The starting design is a 90-residue minibinder that lays its second and third helices against a bacterial polymerase nucleotidyl transferase domain-containing protein. Every structure and every change in binding described here is predicted rather than measured.

Target sequence: MTDQQTNDILIELKNKILQKYKLTEMRLFGSRARGDSGRHSDIDIFVRISDVNRATEEAVFDLAYETELAYNCLIDIFVFDDKALGGIHFWTPVYQNILREGLVI

Starting design: MKTKKEKIKEKFERLIELIKNLKNAKLEDNREEMEILPGLVDELTFELKEIIKETEDEKEKEELKEEGKKILREVRMELKELRKEAEKLQ

Here is the predicted structure of the unmutated complex.
Amino acid sequence: MTDQQTNDILIELKNKILQKYKLTEMRLFGSRARGDSGRHSDIDIFVRISDVNRATEEAVFDLAYETELAYNCLIDIFVFDDKALGGIHFWTPVYQNILREGLVI
Amino acid sequence: MKTKKEKIKEKFERLIELIKNLKNAKLEDNREEMEILPGLVDELTFELKEIIKETEDEKEKEELKEEGKKILREVRMELKELRKEAEKLQ
Repeated sequence: MTDQQTNDILIELKNKILQKYKLTEMRLFGSRARGDSGRHSDIDIFVRISDVNRATEEAVFDLAYETELAYNCLIDIFVFDDKALGGIHFWTPVYQNILREGLVI
Repeated sequence: MKTKKEKIKEKFERLIELIKNLKNAKLEDNREEMEILPGLVDELTFELKEIIKETEDEKEKEELKEEGKKILREVRMELKELRKEAEKLQ
């Protein structure tokens, strides 16, 4: 079961991203999604956004950073272009694990 | 006895040093450092964020946030590249 505080933090981050970008999916994965995290474990997040470029990626990193400061947590965020589902990234083991284990936010 | 500003400067300098170590670990294919360095970066980053959060002067706090943002963008990019290299070596 995902920590309620973690879920609240992720919803806030999701809303901030949605204000500027077409976010199509956000998932929590890794140790917190599996329920085997420690108190100081990273919050591993997958986000899928339409038309990702360097500026989009940096802006999303900045939003994650601001969230980390507000809540004193560590966020490891993976930004994927929405079109990755039609490409080679769809078949990578990492992406398939996110789909299998990831909790939709 | 170090001032708060000196402690923050020291942590920024150590983060910059760790970024260099991440780059070198990748270039040298040093798998041991590839496994260890991300955790050290996370620990130092956590400590820096805590100091920034606890800074009471709003002007100083905002300046520290902006400096931290620039450094952490670079950290995130280097960690991303390190993960890509680790996946190739499987």

The binder's third helix makes most of the contacts, running along a target helix that displays the aromatic rings of Phe61 and Tyr65 among the acidic Glu57, Asp62, Glu66 and Glu68. Lysines and arginines of the binder form salt bridges with these acids. Beside that helix, target strands offer Leu74 to the binder's second helix, and Ile75, Asp76 and Phe78 to its third. Each mutant is built on the running best and compared with it, beginning with the starting design.

The mutant with tyrosine in place of the binder's Asp42 shows poorer predicted binding. This second-helix aspartate lies near the target's own Asp42, so a neutral residue might be expected to relieve repulsion. Yet the mutant cannot be placed on the target with confidence, and the contacts do not say why.

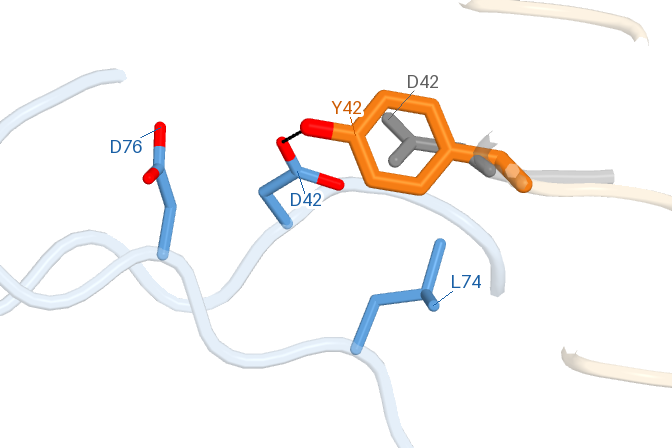
Tyrosine in place of binder Asp42, with the old side chain gray, the new one orange, and target Asp42, Leu74 and Asp76 blue. The close-ups each come from a single predicted structure, whose polar contacts are dashed; the description keeps to bonds found in a majority of the models.

With leucine in place of the binder's Lys69, predicted affinity goes down. From the third helix, the lysine rests against target Asp62 and Tyr65 and pairs with Glu66. The mutant has no reliable pose, which suggests that a hydrocarbon side chain cannot make up for the lost charge.

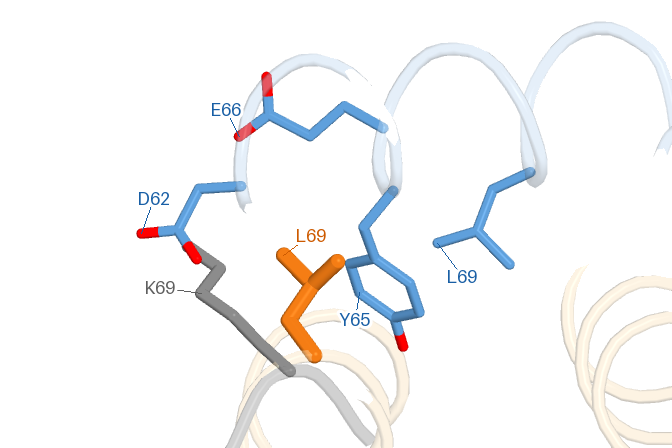
Leucine in place of binder Lys69, laid onto the earlier pose beside target Asp62, Tyr65, Glu66 and Leu69.

Modelled with serine in place of its Lys65, the binder performs like the running best, which is retained. This third-helix position gives up its contact with target Leu69 but keeps its backbone hydrogen bond to target Tyr65. The long side chain apparently adds little.

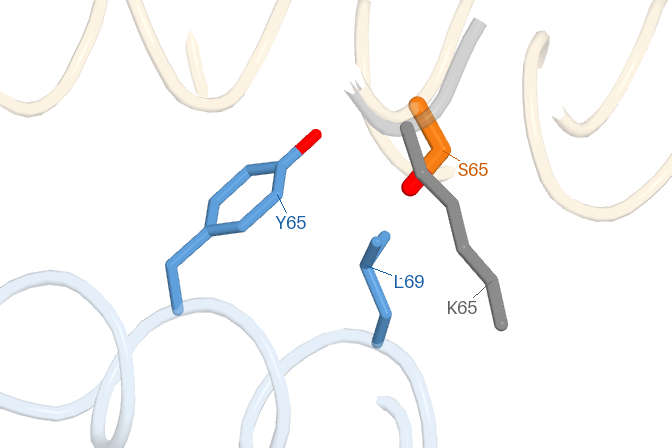
Serine in place of binder Lys65, with target Tyr65 and Leu69.

Introduced into the binder, leucine in place of Glu50 compromises predicted affinity. The glutamate, on the second helix, only grazes target Asn72, yet the mutant's placement becomes uncertain. So slight a contact does not explain the loss.

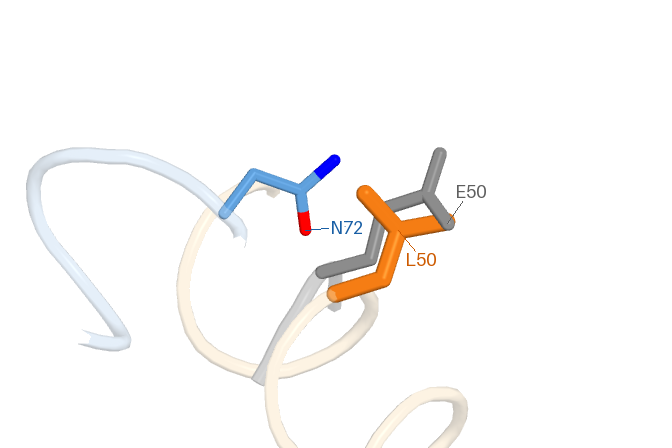
Leucine in place of binder Glu50, with target Asn72.

Carrying tyrosine in place of the binder's Phe46, the modelled complex appears about as stable as the running best. The second-helix ring still lies against target Leu74, though no longer against Asn72. The added hydroxyl brings no evident benefit and is not adopted.

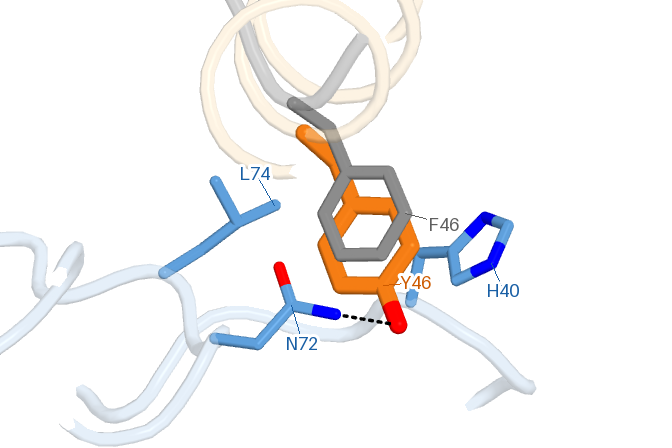
Tyrosine in place of binder Phe46, with target His40, Asn72 and Leu74.

The predicted effect of lysine in place of Arg73, on the binder's third helix, is neutral. Arginine forms a salt bridge with target Asp62, whereas lysine merely brushes target Glu58, and binder Lys69 also loses its bridge to target Glu66. New contacts from binder Thr45 and Phe46 to target Leu74 and His40, respectively, may compensate. Arginine stays.

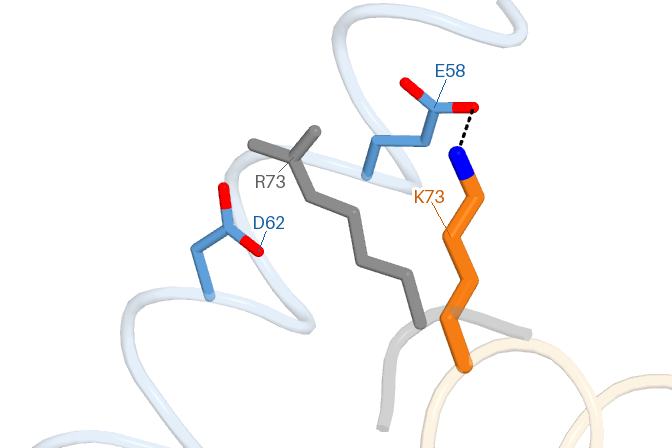
Lysine in place of binder Arg73, with target Glu58 and Asp62.

The mutant with glutamate in place of the binder's Lys69 shows poorer computed binding. No dependable pose emerges. The replacement puts a negative charge where lysine meets target Asp62 and Glu66, probably turning attraction into repulsion.

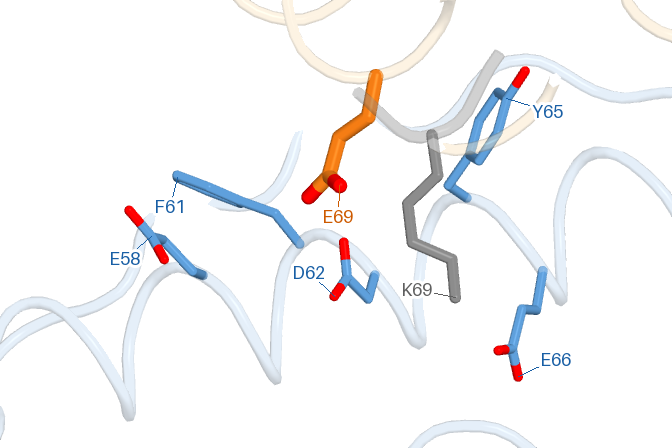
Glutamate in place of binder Lys69, with target Glu58, Phe61, Asp62, Tyr65 and Glu66.

With valine in place of the binder's Leu72, predicted affinity goes up sharply. Both side chains press on target Tyr65 from the third helix, but binder Arg76 now gains a hydrogen bond to the backbone of target Phe61. The shorter valine may let the helices settle together more comfortably while preserving the hydrophobic contact. This mutant becomes the running best.

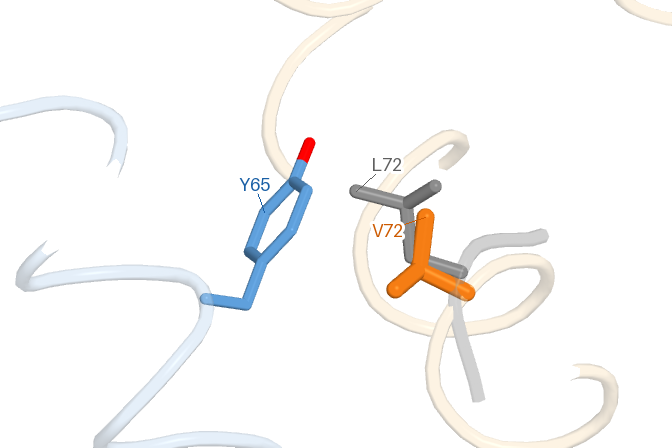
Valine in place of binder Leu72, with target Tyr65.

Modelled with alanine in place of its Lys49, the binder outperforms the running best. The second-helix lysine lies against target Glu68 and Leu69 and forms a salt bridge with the former, while alanine scarcely reaches Leu69. Binder Arg76 also loses its new bond to the target backbone. These losses do not explain the gain, though the lysine may have been competing with Arg76 for target Glu68. Alanine is carried forward alongside Val72.

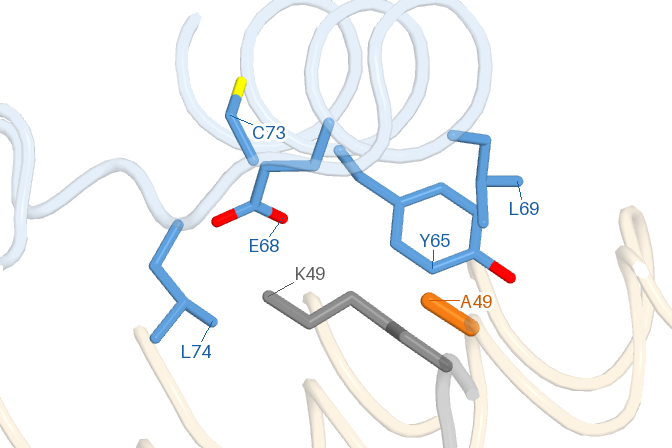
Alanine in place of binder Lys49, with target Tyr65, Glu68, Leu69, Cys73 and Leu74.

Introduced into this updated binder, glutamate in place of Lys69 severely compromises predicted affinity. Here the lysine has a backbone hydrogen bond to target Tyr65 as well as its packing and its salt bridge to target Glu66. Reversing the charge again leaves the pose unresolved, consistent with an acidic patch that needs a positive partner.

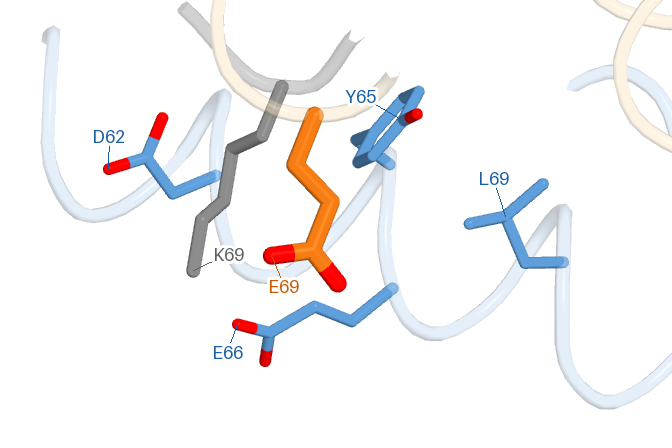
Glutamate in place of binder Lys69, laid onto the earlier pose beside target Asp62, Tyr65, Glu66 and Leu69.

Carrying serine in place of the binder's Gly68, the modelled complex appears about as stable as the running best. The third-helix glycine hardly meets target Tyr65, whereas serine touches it and hydrogen bonds to it, and binder Thr45 gains contact with target Tyr65 and Leu74. However, binder Lys65 and Lys69 lose their backbone bonds to that tyrosine, and binder Arg76 its bond to target Ile75. The exchange seems to cancel out, and glycine remains.

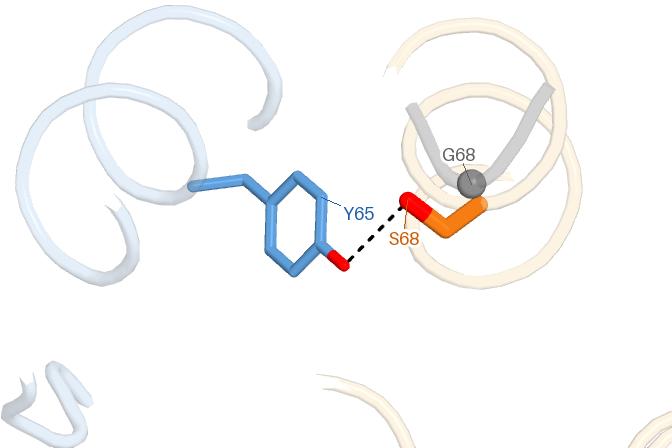
Serine in place of binder Gly68, with target Tyr65.

The effect of lysine in place of the binder's Glu87 is a large reduction in predicted binding. Near the end of the third helix, glutamate sits against target Val94. Lysine instead just skims target Phe90, and binder Met77 loses contact with target Glu57, suggesting that the disturbance spreads along the helix.

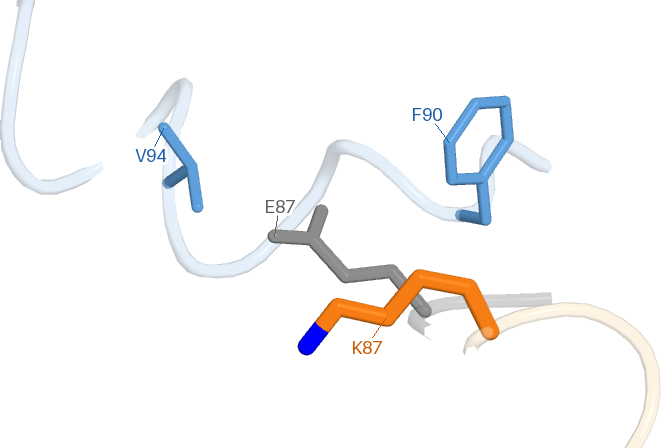
Lysine in place of binder Glu87, with target Phe90 and Val94.

The mutant with isoleucine in place of the binder's Arg76 shows far poorer predicted binding. This third-helix arginine leans on target Phe61, pairs with Glu68 and hydrogen bonds to the backbone of Ile75. Short, branched isoleucine can supply neither polar interaction, which may be why no convincing pose is found.

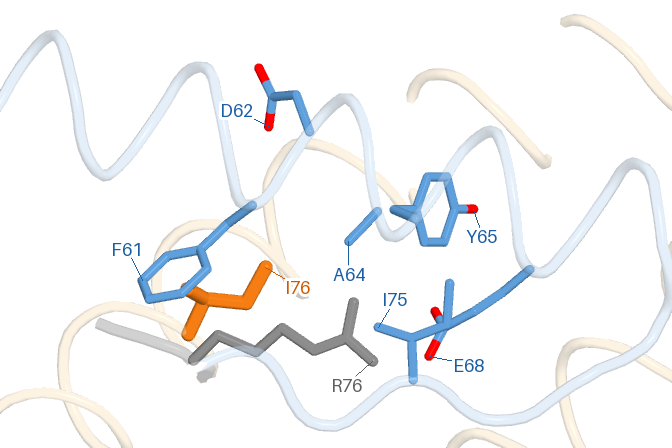
Isoleucine in place of binder Arg76, laid onto the earlier pose beside target Phe61, Asp62, Ala64, Tyr65, Glu68 and Ile75.

With tyrosine in place of the binder's Arg73, predicted affinity goes down steeply. In the running best, arginine lies along target Glu58 and bridges to Asp62. A bulky neutral ring seems a poor partner for these acids, and the mutant's position on the target is uncertain.

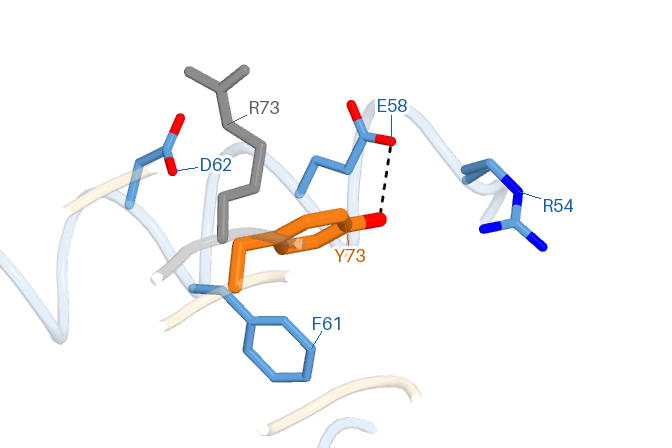
Tyrosine in place of binder Arg73, with target Arg54, Glu58, Phe61 and Asp62.

Modelled with lysine in place of its Arg73, the binder greatly underperforms the running best. Lysine keeps both the contact with target Glu58 and the salt bridge to Asp62, so the contacts offer little explanation. The same replacement is neutral in the starting design; perhaps the fit with binder Val72 and Ala49 depends more on arginine's reach and broad, flat tip.

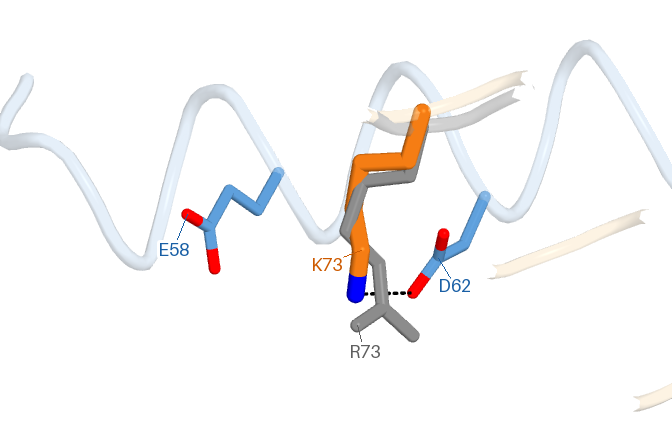
Lysine in place of binder Arg73, with target Glu58 and Asp62.

Introduced into the binder, glutamine in place of Arg76 gives a much lower predicted affinity. It still rests on target Phe61 but loses the salt bridge to Glu68 and the bond to the Ile75 backbone. Together with the isoleucine mutant, this suggests that packing alone is not enough here.

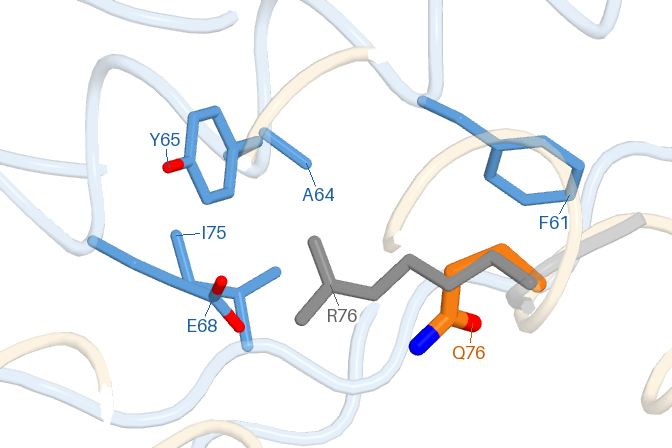
Glutamine in place of binder Arg76, with target Phe61, Ala64, Tyr65, Glu68 and Ile75.

Carrying methionine in place of the binder's Lys80, the modelled complex appears more stable than the running best. The third-helix lysine pairs with target Glu57, whereas methionine nestles against target Phe61 and Phe78, rings that plausibly suit its flexible, nonpolar chain. Binder Lys84 takes over the bridge to Glu57, and binder Glu87 gains a hydrogen bond to the backbone of target Val94. The replacement is kept.

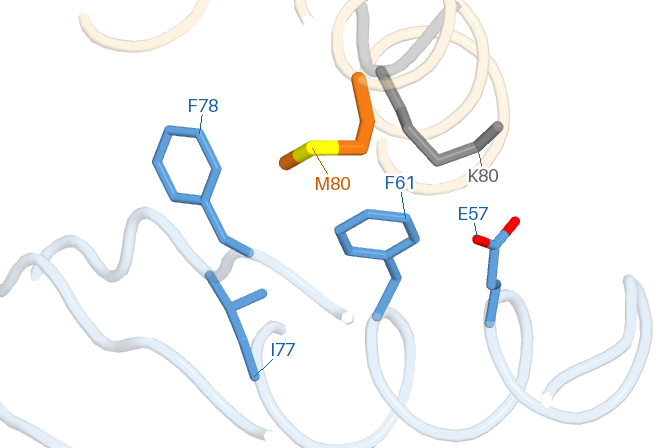
Methionine in place of binder Lys80, with target Glu57, Phe61, Ile77 and Phe78.

The predicted effect of arginine in place of the binder's Lys65 is neutral. The backbone bond to target Tyr65 and the contact with Leu69 persist, and a new salt bridge between binder Glu81 and target Arg54 brings no clear advantage. As with serine, the side chain here seems to matter little, and lysine stays.

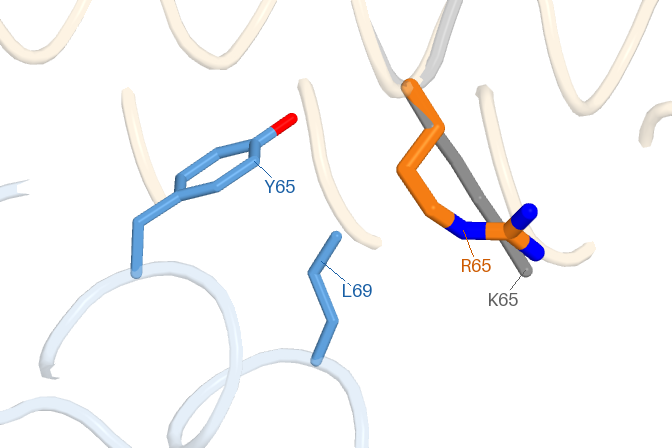
Arginine in place of binder Lys65, with target Tyr65 and Leu69.

The mutant with lysine in place of Arg73, now in the binder containing Met80, shows far poorer computed binding. Lysine again touches target Glu58 and pairs with Asp62. Elsewhere, binder Glu87 loses its bond to the backbone of target Val94, and binder Asp42 comes near the like-charged target Asp76. A small shift of the whole binder could account for the loss.

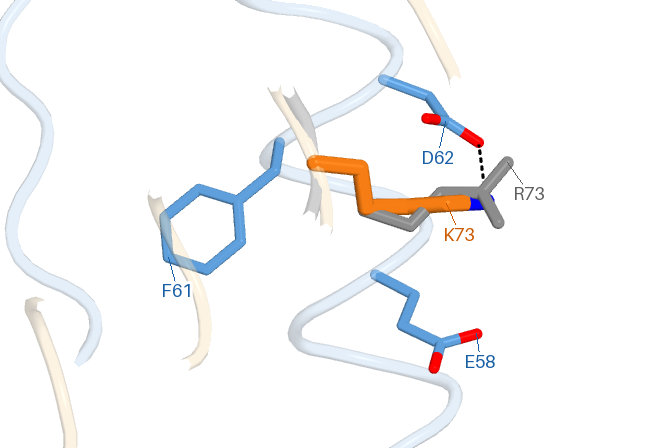
Lysine in place of binder Arg73, with target Glu58, Phe61 and Asp62.

The best design overall has alanine in place of Lys49, valine in place of Leu72 and methionine in place of Lys80. It is predicted to bind far better than the starting design, and its interface is modelled with confidence.

Final design: MKTKKEKIKEKFERLIELIKNLKNAKLEDNREEMEILPGLVDELTFELAEIIKETEDEKEKEELKEEGKKIVREVRMELMELRKEAEKLQ

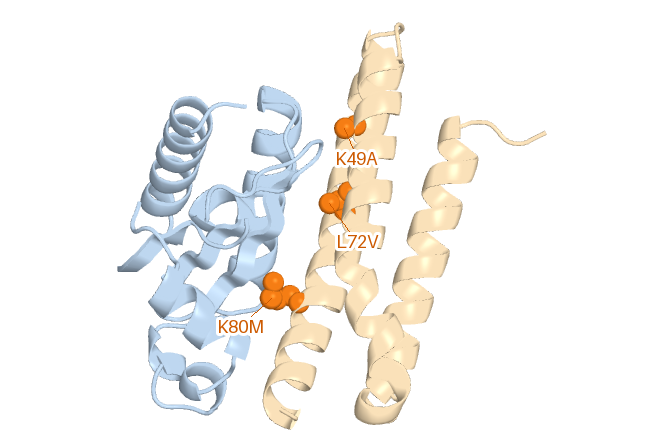
The whole final complex, with the target pale blue, the binder pale orange, and binder Ala49, Val72 and Met80 as orange spheres.

For this target, the predictions favor a helix that meets the acidic surface with well-placed positive charges: binder Lys69 for target Glu66, Arg73 for target Asp62, and Arg76 for target Glu68 and the Ile75 backbone. They favor nonpolar side chains against the target's rings, with a compact valine at binder position 72 on Tyr65 and a methionine at position 80 on Phe61 and Phe78. They also prefer glutamate to lysine at binder position 87, beside target Thr92 and Val94, and alanine to lysine at position 49, even at the cost of a salt bridge. Binder Met77, Arg83 and Lys84 extend the interface, though no mutant tests them, while positions 46, 65 and 68 tolerate the replacements tried without benefiting.

On the binder, the predictions argue against removing or reversing the charge at position 69, giving up arginine at 76, and placing tyrosine at 42 or 73 or leucine at 50. In the improved designs they also disfavor lysine at 73, where the target appears to want arginine itself and a positive charge alone does not suffice.